The site on HypA, a bacterial hydrogenase maturation factor, poses a problem of mixed chemistry. A helix and a neighboring strand present nonpolar side chains interspersed with acidic and basic ones, so a binder has to cover greasy surface without stranding charges or backbone groups away from water. All structures and binding outcomes described here are computed, and none has been measured.

The target sequence is: MHEIAIVESIIDIVSAEMKKHNMTKLETIKLRIGEMSNIMLDALVFSFDVLSKETPLEGAKLIIETVLIKFRCKDCKIEFTIKDTFGICPECNGINCEIISGKELEIAELNGS

The starting design, a 72-residue minibinder, is: NEYTESYFYPLDDGTYRRLTVRTTVEEDENGNIRIVQEKVGSEPGVTADEMTPEQLALAERNGASIRLLFGQ

Structure prediction before any mutation:
Amino acid sequence: MHEIAIVESIIDIVSAEMKKHNMTKLETIKLRIGEMSNIMLDALVFSFDVLSKETPLEGAKLIIETVLIKFRCKDCKIEFTIKDTFGICPECNGINCEIISGKELEIAELNGS
Amino acid sequence: NEYTESYFYPLDDGTYRRLTVRTTVEEDENGNIRIVQEKVGSEPGVTADEMTPEQLALAERNGASIRLLFGQ
């Protein structure tokens, strides 16, 4: 399952960071997850609760910060969101646009003691 | 207390991607620790000759996890 592999990776990275900073108790993990990441958040949270048992991360709260989809027109250089259009520049009506946010999967913050 | 670190993961062409992460660590009087991380750079095409043995070992051990989480 895609979300299980993600959680396993989170546990690996966070455990290393906890050891590096002598953190023995993890309270929260903040993730930045883009709208276009294709991650089912409910599945991610459930997988974390299951897989974190009997690890130093057990009982930690998973906090998810959603990152909105944002585009940039390569011709006009303007930035726009899906409230305007999806991938079509609202100024020049061109399709020469790139996604500049919305695909993130990042560990943004750890809190513990 | 702020520093940057590089994490590496292998690419299909035999090179590595370097992810540069800024880490801020704050500890309060009660022993609470807050670690904030921000990706500030992502560069492909790094060869093994440009990496330390420790960086290579970590990339091979944790590279799949790093690629999964930070490889966008």
């Amino acid at each position: 399952m895609h979300e299980i592999a993600i959680v396993e990776s989170i546990i690996d990275i966070v455990s290393a960071e906890m050891k590096k900073h002598n953190m023995t108790k993890l309270e929260t993990i903040k993730l930045r997850i883009g709208e276009m990441s294709n991650i089912m958040l409910d599945a991610l949270v459930f997988s974390f609760d299951v897989l974190s048992k009997e690890t130093p991360l057990e009982g930690a709260k998973l906090i998810i910060e959603t990152v909105l989809i944002k585009f940039r027109c390569k011709d006009c250089k303007i930035e726009f969101t899906i409230k305007d259009t999806f991938g079509i520049c609202p100024e020049c009506n061109g399709i020469n646009c790139e996604i500049i946010s919305g695909k993130e999967l990042e560990i943004a913050e750890l809190n513990g003691s | 207390n702020e520093y940057t670190e590089s994490y590496f993961y292998p690419l299909d062409d035999g090179t590595y991607r370097r992810l540069t992460v800024r880490t801020t660590v704050e500890e309060d009087e009660n022993g609470n620790i807050r670690i904030v991380q921000e990706k500030v750079g992502s560069e492909p095409g790094v060869t093994a000759d440009e990496m330390t043995p420790e960086q290579l070992a970590l990339a091979e051990r944790n590279g799949a996890s790093i690629r999964l989480l930070f490889g966008q």

The binder's third strand pairs with the target strand, with I33, I35 and Q37 making backbone hydrogen bonds to target G112, L110 and A108. Its first strand faces target E17, K20 and H21, and its helix meets target S9, I10, L105 and I107. Each trial is made from, and compared with, the best design so far, called the parent.

Trial 1 makes the edit S65A in the binder helix, where serine rests against target S9 and hydrogen bonds to it. The calculation disfavors the edit. Alanine only grazes S9, which suggests that the hydroxyl is a useful link between the two helices.

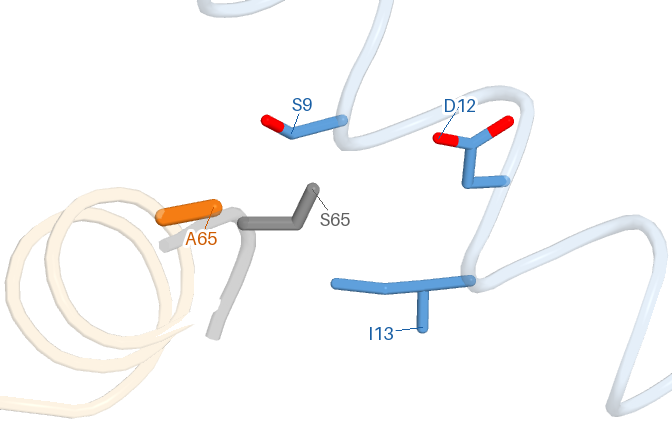
S65A is shown with the old side chain in gray, the new one in orange, and target S9, D12 and I13 in blue. Dashes in these pictures mark polar contacts in a single prediction; the text follows the consensus of the predictions, so the two can differ.

Trial 2 introduces Q37K in the third strand, where glutamine contributes a backbone hydrogen bond to target A108. This edit is favored, and the variant becomes the parent. Lysine keeps that bond, lies against target E17 and forms a salt bridge with it, probably helping by adding side-chain contact to the strand pairing.

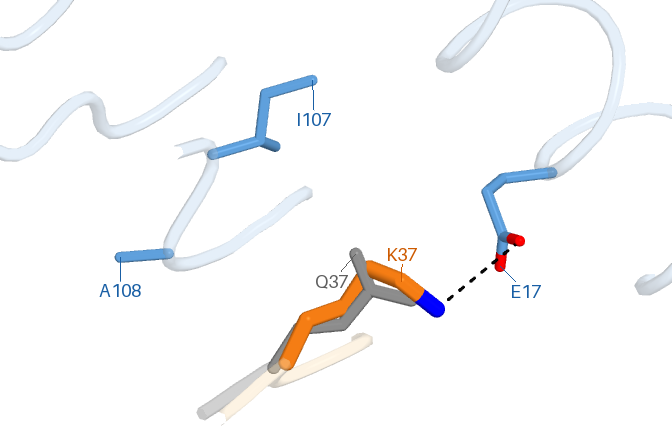
Q37K is shown with target E17, I107 and A108.

Trial 3 combines R17N/G31A/K37F/N62Y. Binder K37 holds the salt bridge to target E17, whereas R17 has no stable contact, G31 grazes target G112 and S113, and N62 grazes target D12. The calculation strongly favors the combination, and all four edits pass into the new parent. F37 keeps the backbone bond and lies against target E17, I107 and L110, while Y62 covers target D12, I13 and A16. Binder K39 and R61 gain salt bridges to target E106 and D12, respectively, and F70 gains contact with target I107. Since N17 and A31 add no contacts, burial of surface by the two rings is the likeliest explanation, although neither is tested alone.

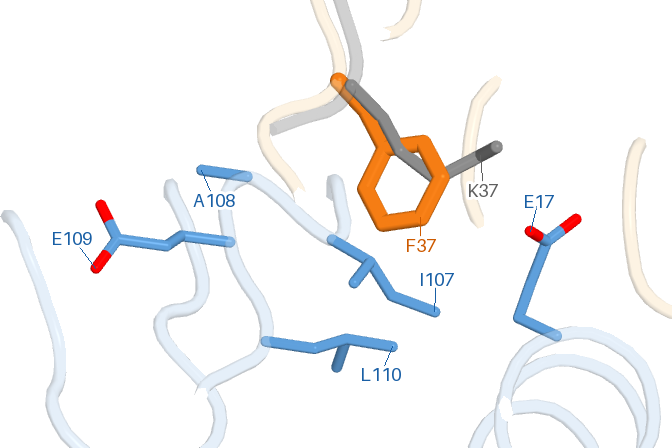
K37F is shown with target E17, I107, A108 and L110.

Trial 4 tests Y3K/E5W/R34N/L69Y. In the parent, Y3 hydrogen bonds to target H21, E5 and R34 form salt bridges with target K20 and E109, and L69 sits among target S9, I10, I13, L105 and I107. The set is strongly disfavored. K3 makes no stable contact, W5 and N34 touch their partners without charge pairing, and Y69 reaches only I13 and I107. Lost salt bridges and a poorly fitting ring could both contribute.

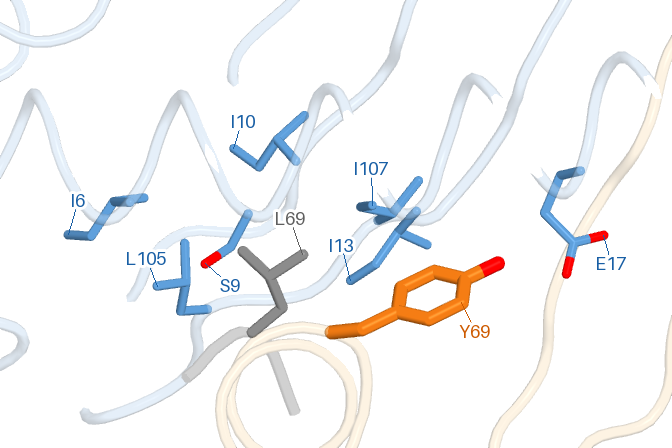
L69Y is shown with target S9, I10, I13, L105 and I107.

Trial 5, A31S, alters a residue that only brushes target G112 and S113. The calculation is essentially indifferent, and the parent keeps alanine. Serine makes the same marginal contact, apparently finding no partner for its hydroxyl.

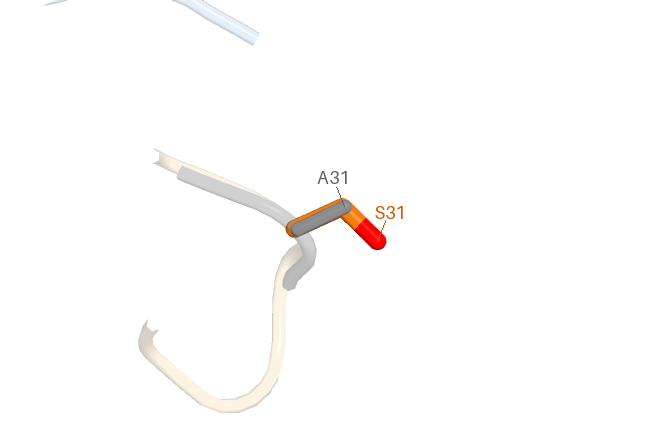
A31S is shown with no target residue near enough to draw.

In trial 6, the edits are A31V/I33T/L68I/L69K. Apart from the peripheral A31, these affect I33 against target M23, L68 against target A5 and I6, and L69 between the target's helix and strand. The calculation disfavors them by a wide margin. T33 retains its contacts and I68 shifts to target I13 and L105. K69 forms a salt bridge with target E17 but leaves S9, I10 and L105, so the new charge pair may be a poor exchange for nonpolar packing.

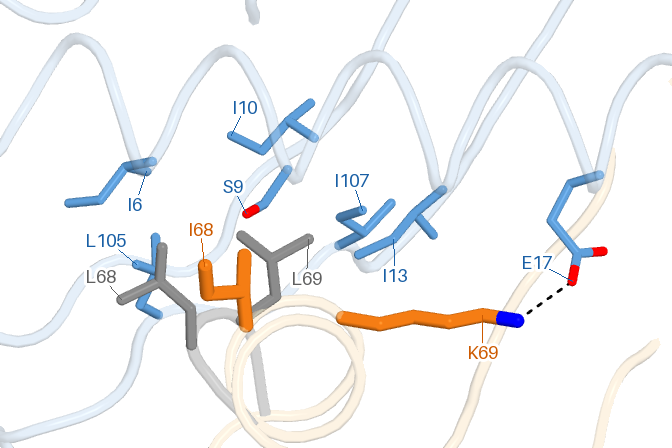
L68I/L69K is shown with target I6, I13, E17, L105 and I107.

Trial 7 applies N32D/I35M/R61H/S65A. Binder N32 scarcely meets the target, I35 contacts target H21, M23 and L110, and both R61 and S65 bond to target D12. This variant is strongly disfavored. M35 preserves the isoleucine's contacts and adds target E17, but neither H61 nor A65 engages D12. Leaving that carboxylate without these partners is a plausible cost.

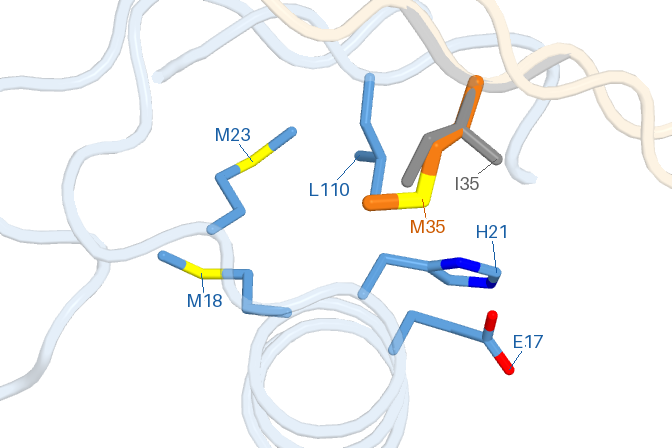
I35M is shown with target E17, H21, M23 and L110.

Trial 8, E5W/I33M/R34Y/F70N, replaces the salt-bridge partners of target K20 and E109, along with I33 on target M23 and F70 on target E106 and I107. The calculation strongly disfavors it. No reliable placement of the binder emerges, so contacts cannot say which edit is responsible.

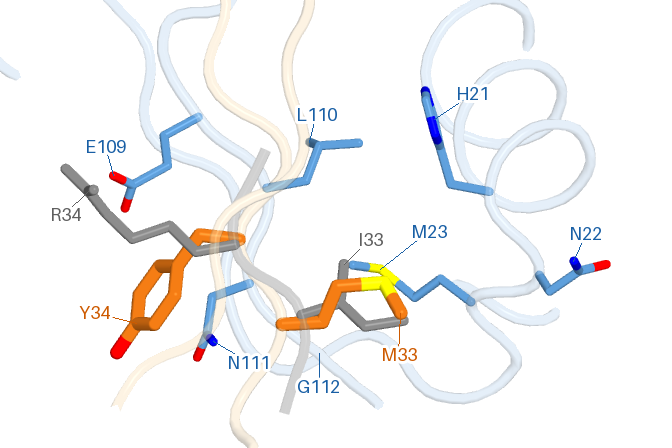
I33M/R34Y is shown with target M23, E109, N111 and G112.

Trial 9 makes D13N/Y62I/S65A/L68A. Binder D13 is a loop residue without stable target contact, while Y62, S65 and L68 line the target helix from A5 to A16. The result is heavily disfavored. I62 touches only target I13, A65 makes glancing contacts, and A68 meets target H2 and I6. The unedited L69 also loses target S9 and I13, suggesting that the smaller side chains let the binder helix slip.

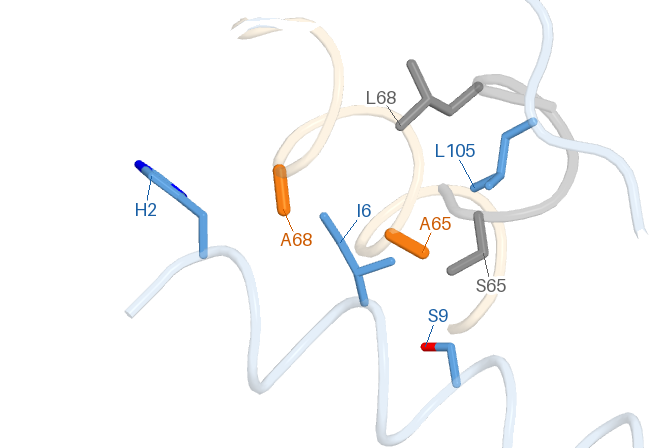
S65A/L68A is shown with target H2, I6, S9 and L105, with the parent overlaid on the variant's pose.

Trial 10 introduces R34H/I35Q/L68P/F70Y. In the parent, R34 and I35 engage the target strand around E109 and L110, L68 touches target A5 and I6, and F70 touches target E106 and I107. The calculation disfavors the variant. The binder is modelled in a different position, with H34 on target E65, Q35 paired with the backbone of target I64, and P68 and Y70 out of stable contact. A polar residue in a nonpolar slot and a proline in the helix may each undermine the original arrangement.

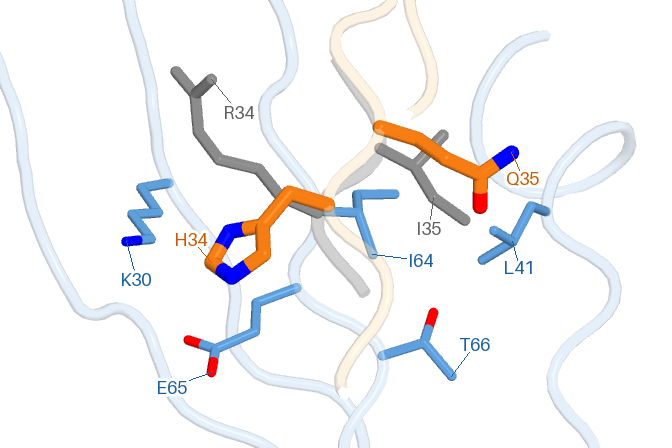
R34H/I35Q is shown with target I64, E65 and T66, with the parent overlaid on the variant's pose.

Trial 11 tests I35Y/F37V/R61N/Q72Y. Binder I35 and F37 share target L110, R61 pairs with target D12, and Q72 skims target K103 and E104. These edits are strongly disfavored, and the complex cannot be modelled with confidence. Crowding at position 35 and underfilling at 37 are possible causes, but there are no dependable contacts to confirm either.

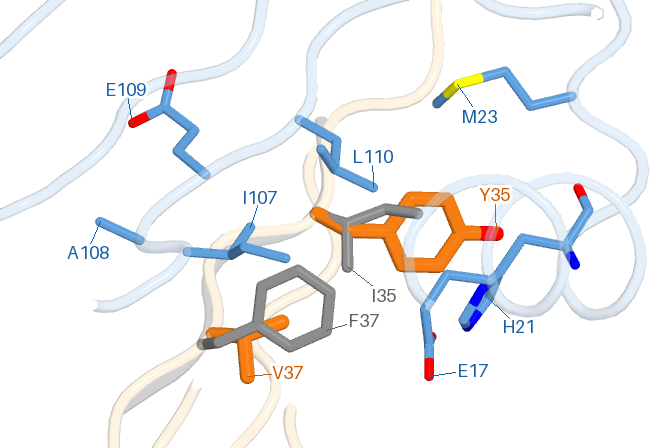
I35Y/F37V is shown with target E17, H21, M23, I107 and L110, with the variant overlaid on the parent's pose.

Trial 12 is the single edit S65N, at a serine that now touches target S9, D12 and I13 and hydrogen bonds to D12. Asparagine is disfavored by the calculation. It hydrogen bonds to both S9 and D12, yet binder R61 loses its salt bridge and Y62 loses target A16. The larger side chain seems to gain its extra bond at its neighbors' expense.

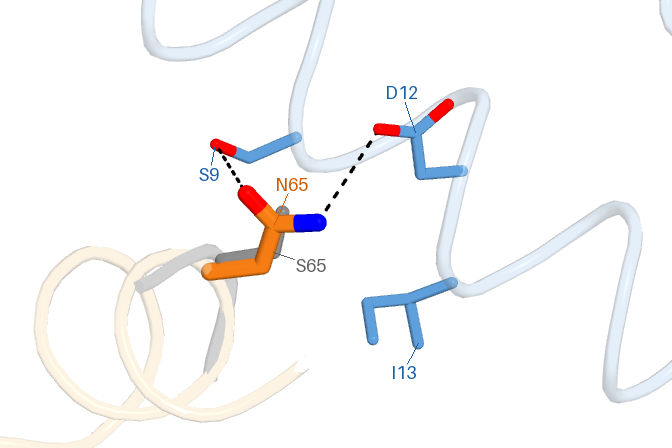
S65N is shown with target S9, D12 and I13.

Trial 13 combines E5Y/Y7K/A31Q/F37W. Binder E5 pairs with target K20, Y7 and A31 make only light contact, and F37 covers target E17, I107 and L110. The calculation disfavors this set by a large margin. W37 keeps the phenylalanine's partners and K7 gains a salt bridge to E17, but Y5 disengages, Y3 loses target H21 and Y62 loses target I13. The missing bridge to K20 or displacement by the larger ring could be responsible.

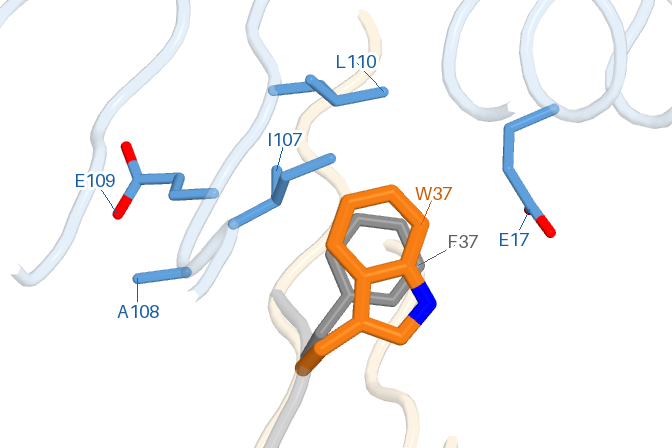
F37W is shown with target E17, I107, A108 and L110.

Trial 14, S65M, replaces the serine bonded to target D12 with a long nonpolar side chain. It is strongly disfavored. Methionine still touches target S9, D12 and I13 but makes no hydrogen bond, while R61 loses its bridge to D12 and Y62 loses target I13 and A16. Taken with the alanine and asparagine results, this suggests that the position needs both small size and a hydrogen-bonding group.

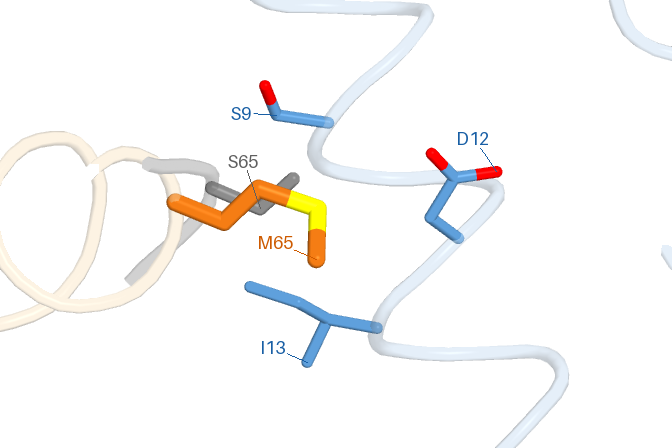
S65M is shown with target S9, D12 and I13.

Trial 15 makes L69Q alone. The leucine contacts target S9, I10, I13, L105 and I107, and its backbone bonds to target E106. The calculation strongly disfavors the change. Glutamine retains only I13 and I107, its backbone bond moves to I107, and binder R61 and Y62 lose contacts on the target helix. The cluster appears to need an aliphatic side chain, consistent with the multiple-edit variants carrying tyrosine or lysine here.

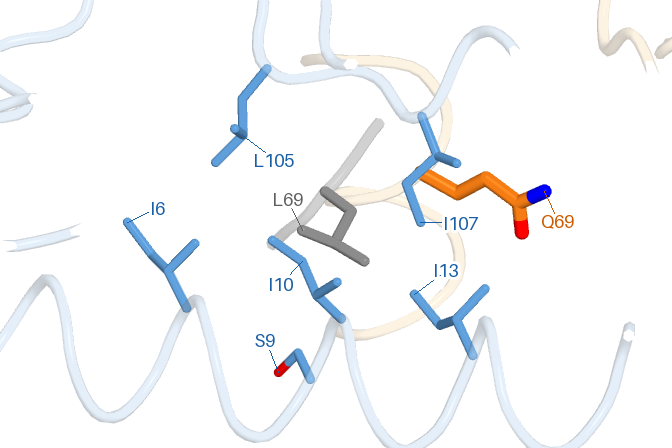
L69Q is shown with target S9, I10, I13, L105 and I107.

Trial 16, N17R/A31G/F37P/Y62N, restores three starting residues and places proline in the third strand. Of the residues replaced, only F37 and Y62 make substantial contact, centered on target I107 and I13, respectively. The variant is heavily disfavored. N62 has no stable contact, and P37 touches I107 but loses the backbone bond to target A108. Proline lacks an amide hydrogen, so weakened strand pairing probably compounds the loss of both rings.

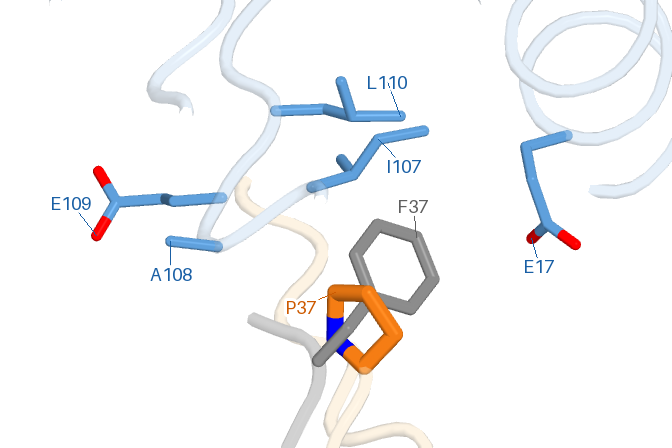
F37P is shown with target E17, I107, A108 and L110.

Trial 17 applies V25H/R34Y/F37K/S65R. Binder V25 grazes target H21, R34 pairs with target E109, F37 spans the target's helix and strand, and S65 bonds to target D12. The calculation strongly disfavors the combination and yields no trustworthy complex. Arginine is a suspect given the apparent lack of room at position 65, but the edits cannot be separated.

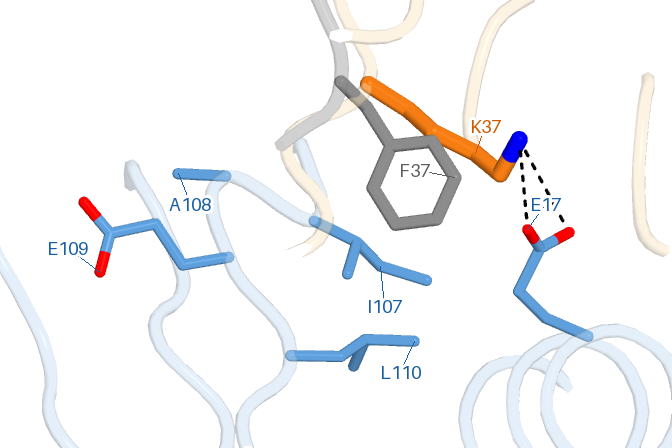
F37K is shown with target E17, I107, A108 and L110.

Trial 18 tests R34H/I35V/K39Y/Y62W. Binder R34 and K39 form salt bridges with target E109 and E106, I35 contacts target H21, M23 and L110, and Y62 covers target D12, I13 and A16. This set is disfavored. H34, Y39 and W62 each hydrogen bond to the target, but both salt bridges disappear, as does that of R61. The V35 side chain reaches only H21, and W62 misses I13. The new bonds apparently do not repay the lost charge pairing and packing.

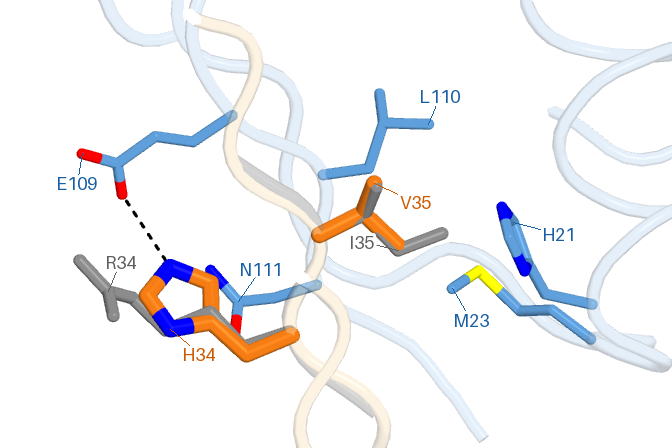
R34H/I35V is shown with target H21, M23, E109, L110 and N111.

Trial 19, E5R, reverses the charge of the first-strand residue paired with target K20. The calculation disfavors the reversal. Arginine still lies against K20, and repulsion in place of a salt bridge is the likely cause.

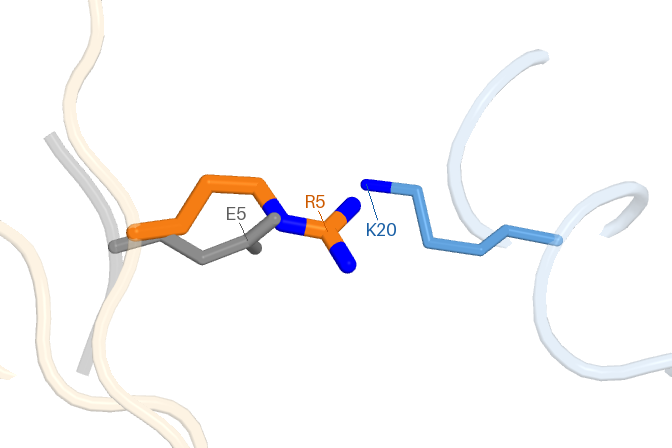
E5R is shown with target K20.

The best design overall is that of trial 3, which differs from the start by R17N/G31A/Q37F/N62Y. It is strongly favored over the starting design, and its interface is predicted with confidence.

Its sequence is: NEYTESYFYPLDDGTYNRLTVRTTVEEDENANIRIVFEKVGSEPGVTADEMTPEQLALAERYGASIRLLFGQ

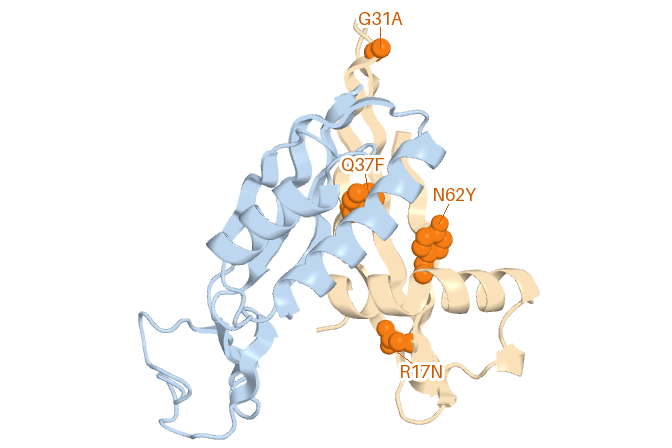
The final complex is shown with the target in pale blue, the binder in pale orange, and side chains that differ from the start as orange spheres.

The predictions favor a binder that pairs a strand with target A108 to G112 and lays a helix along the target helix. On the binder strand, they favor nonpolar I33 and I35 against target M23, and phenylalanine at 37 across target E17, I107 and L110. On the binder helix, they favor leucine at 69 in the nonpolar cluster and a small, hydrogen-bonding serine at 65, flanked by Y62, L68 and F70. Complementary charges surround this core, with binder E5, R34, K39 and R61 facing target K20, E109, E106 and D12, respectively.

Single edits support the choices at binder positions 5, 65 and 69 and show that position 31 tolerates serine, while the other preferences rest on combined edits and modelled contacts. The predictions argue against a positive charge facing target K20, a polar replacement for L69, and either added bulk or loss of the hydroxyl at position 65. Less directly, they also disfavor proline in the contacting strand or helix, smaller side chains at the packing positions, and trading the surrounding salt bridges for neutral contacts.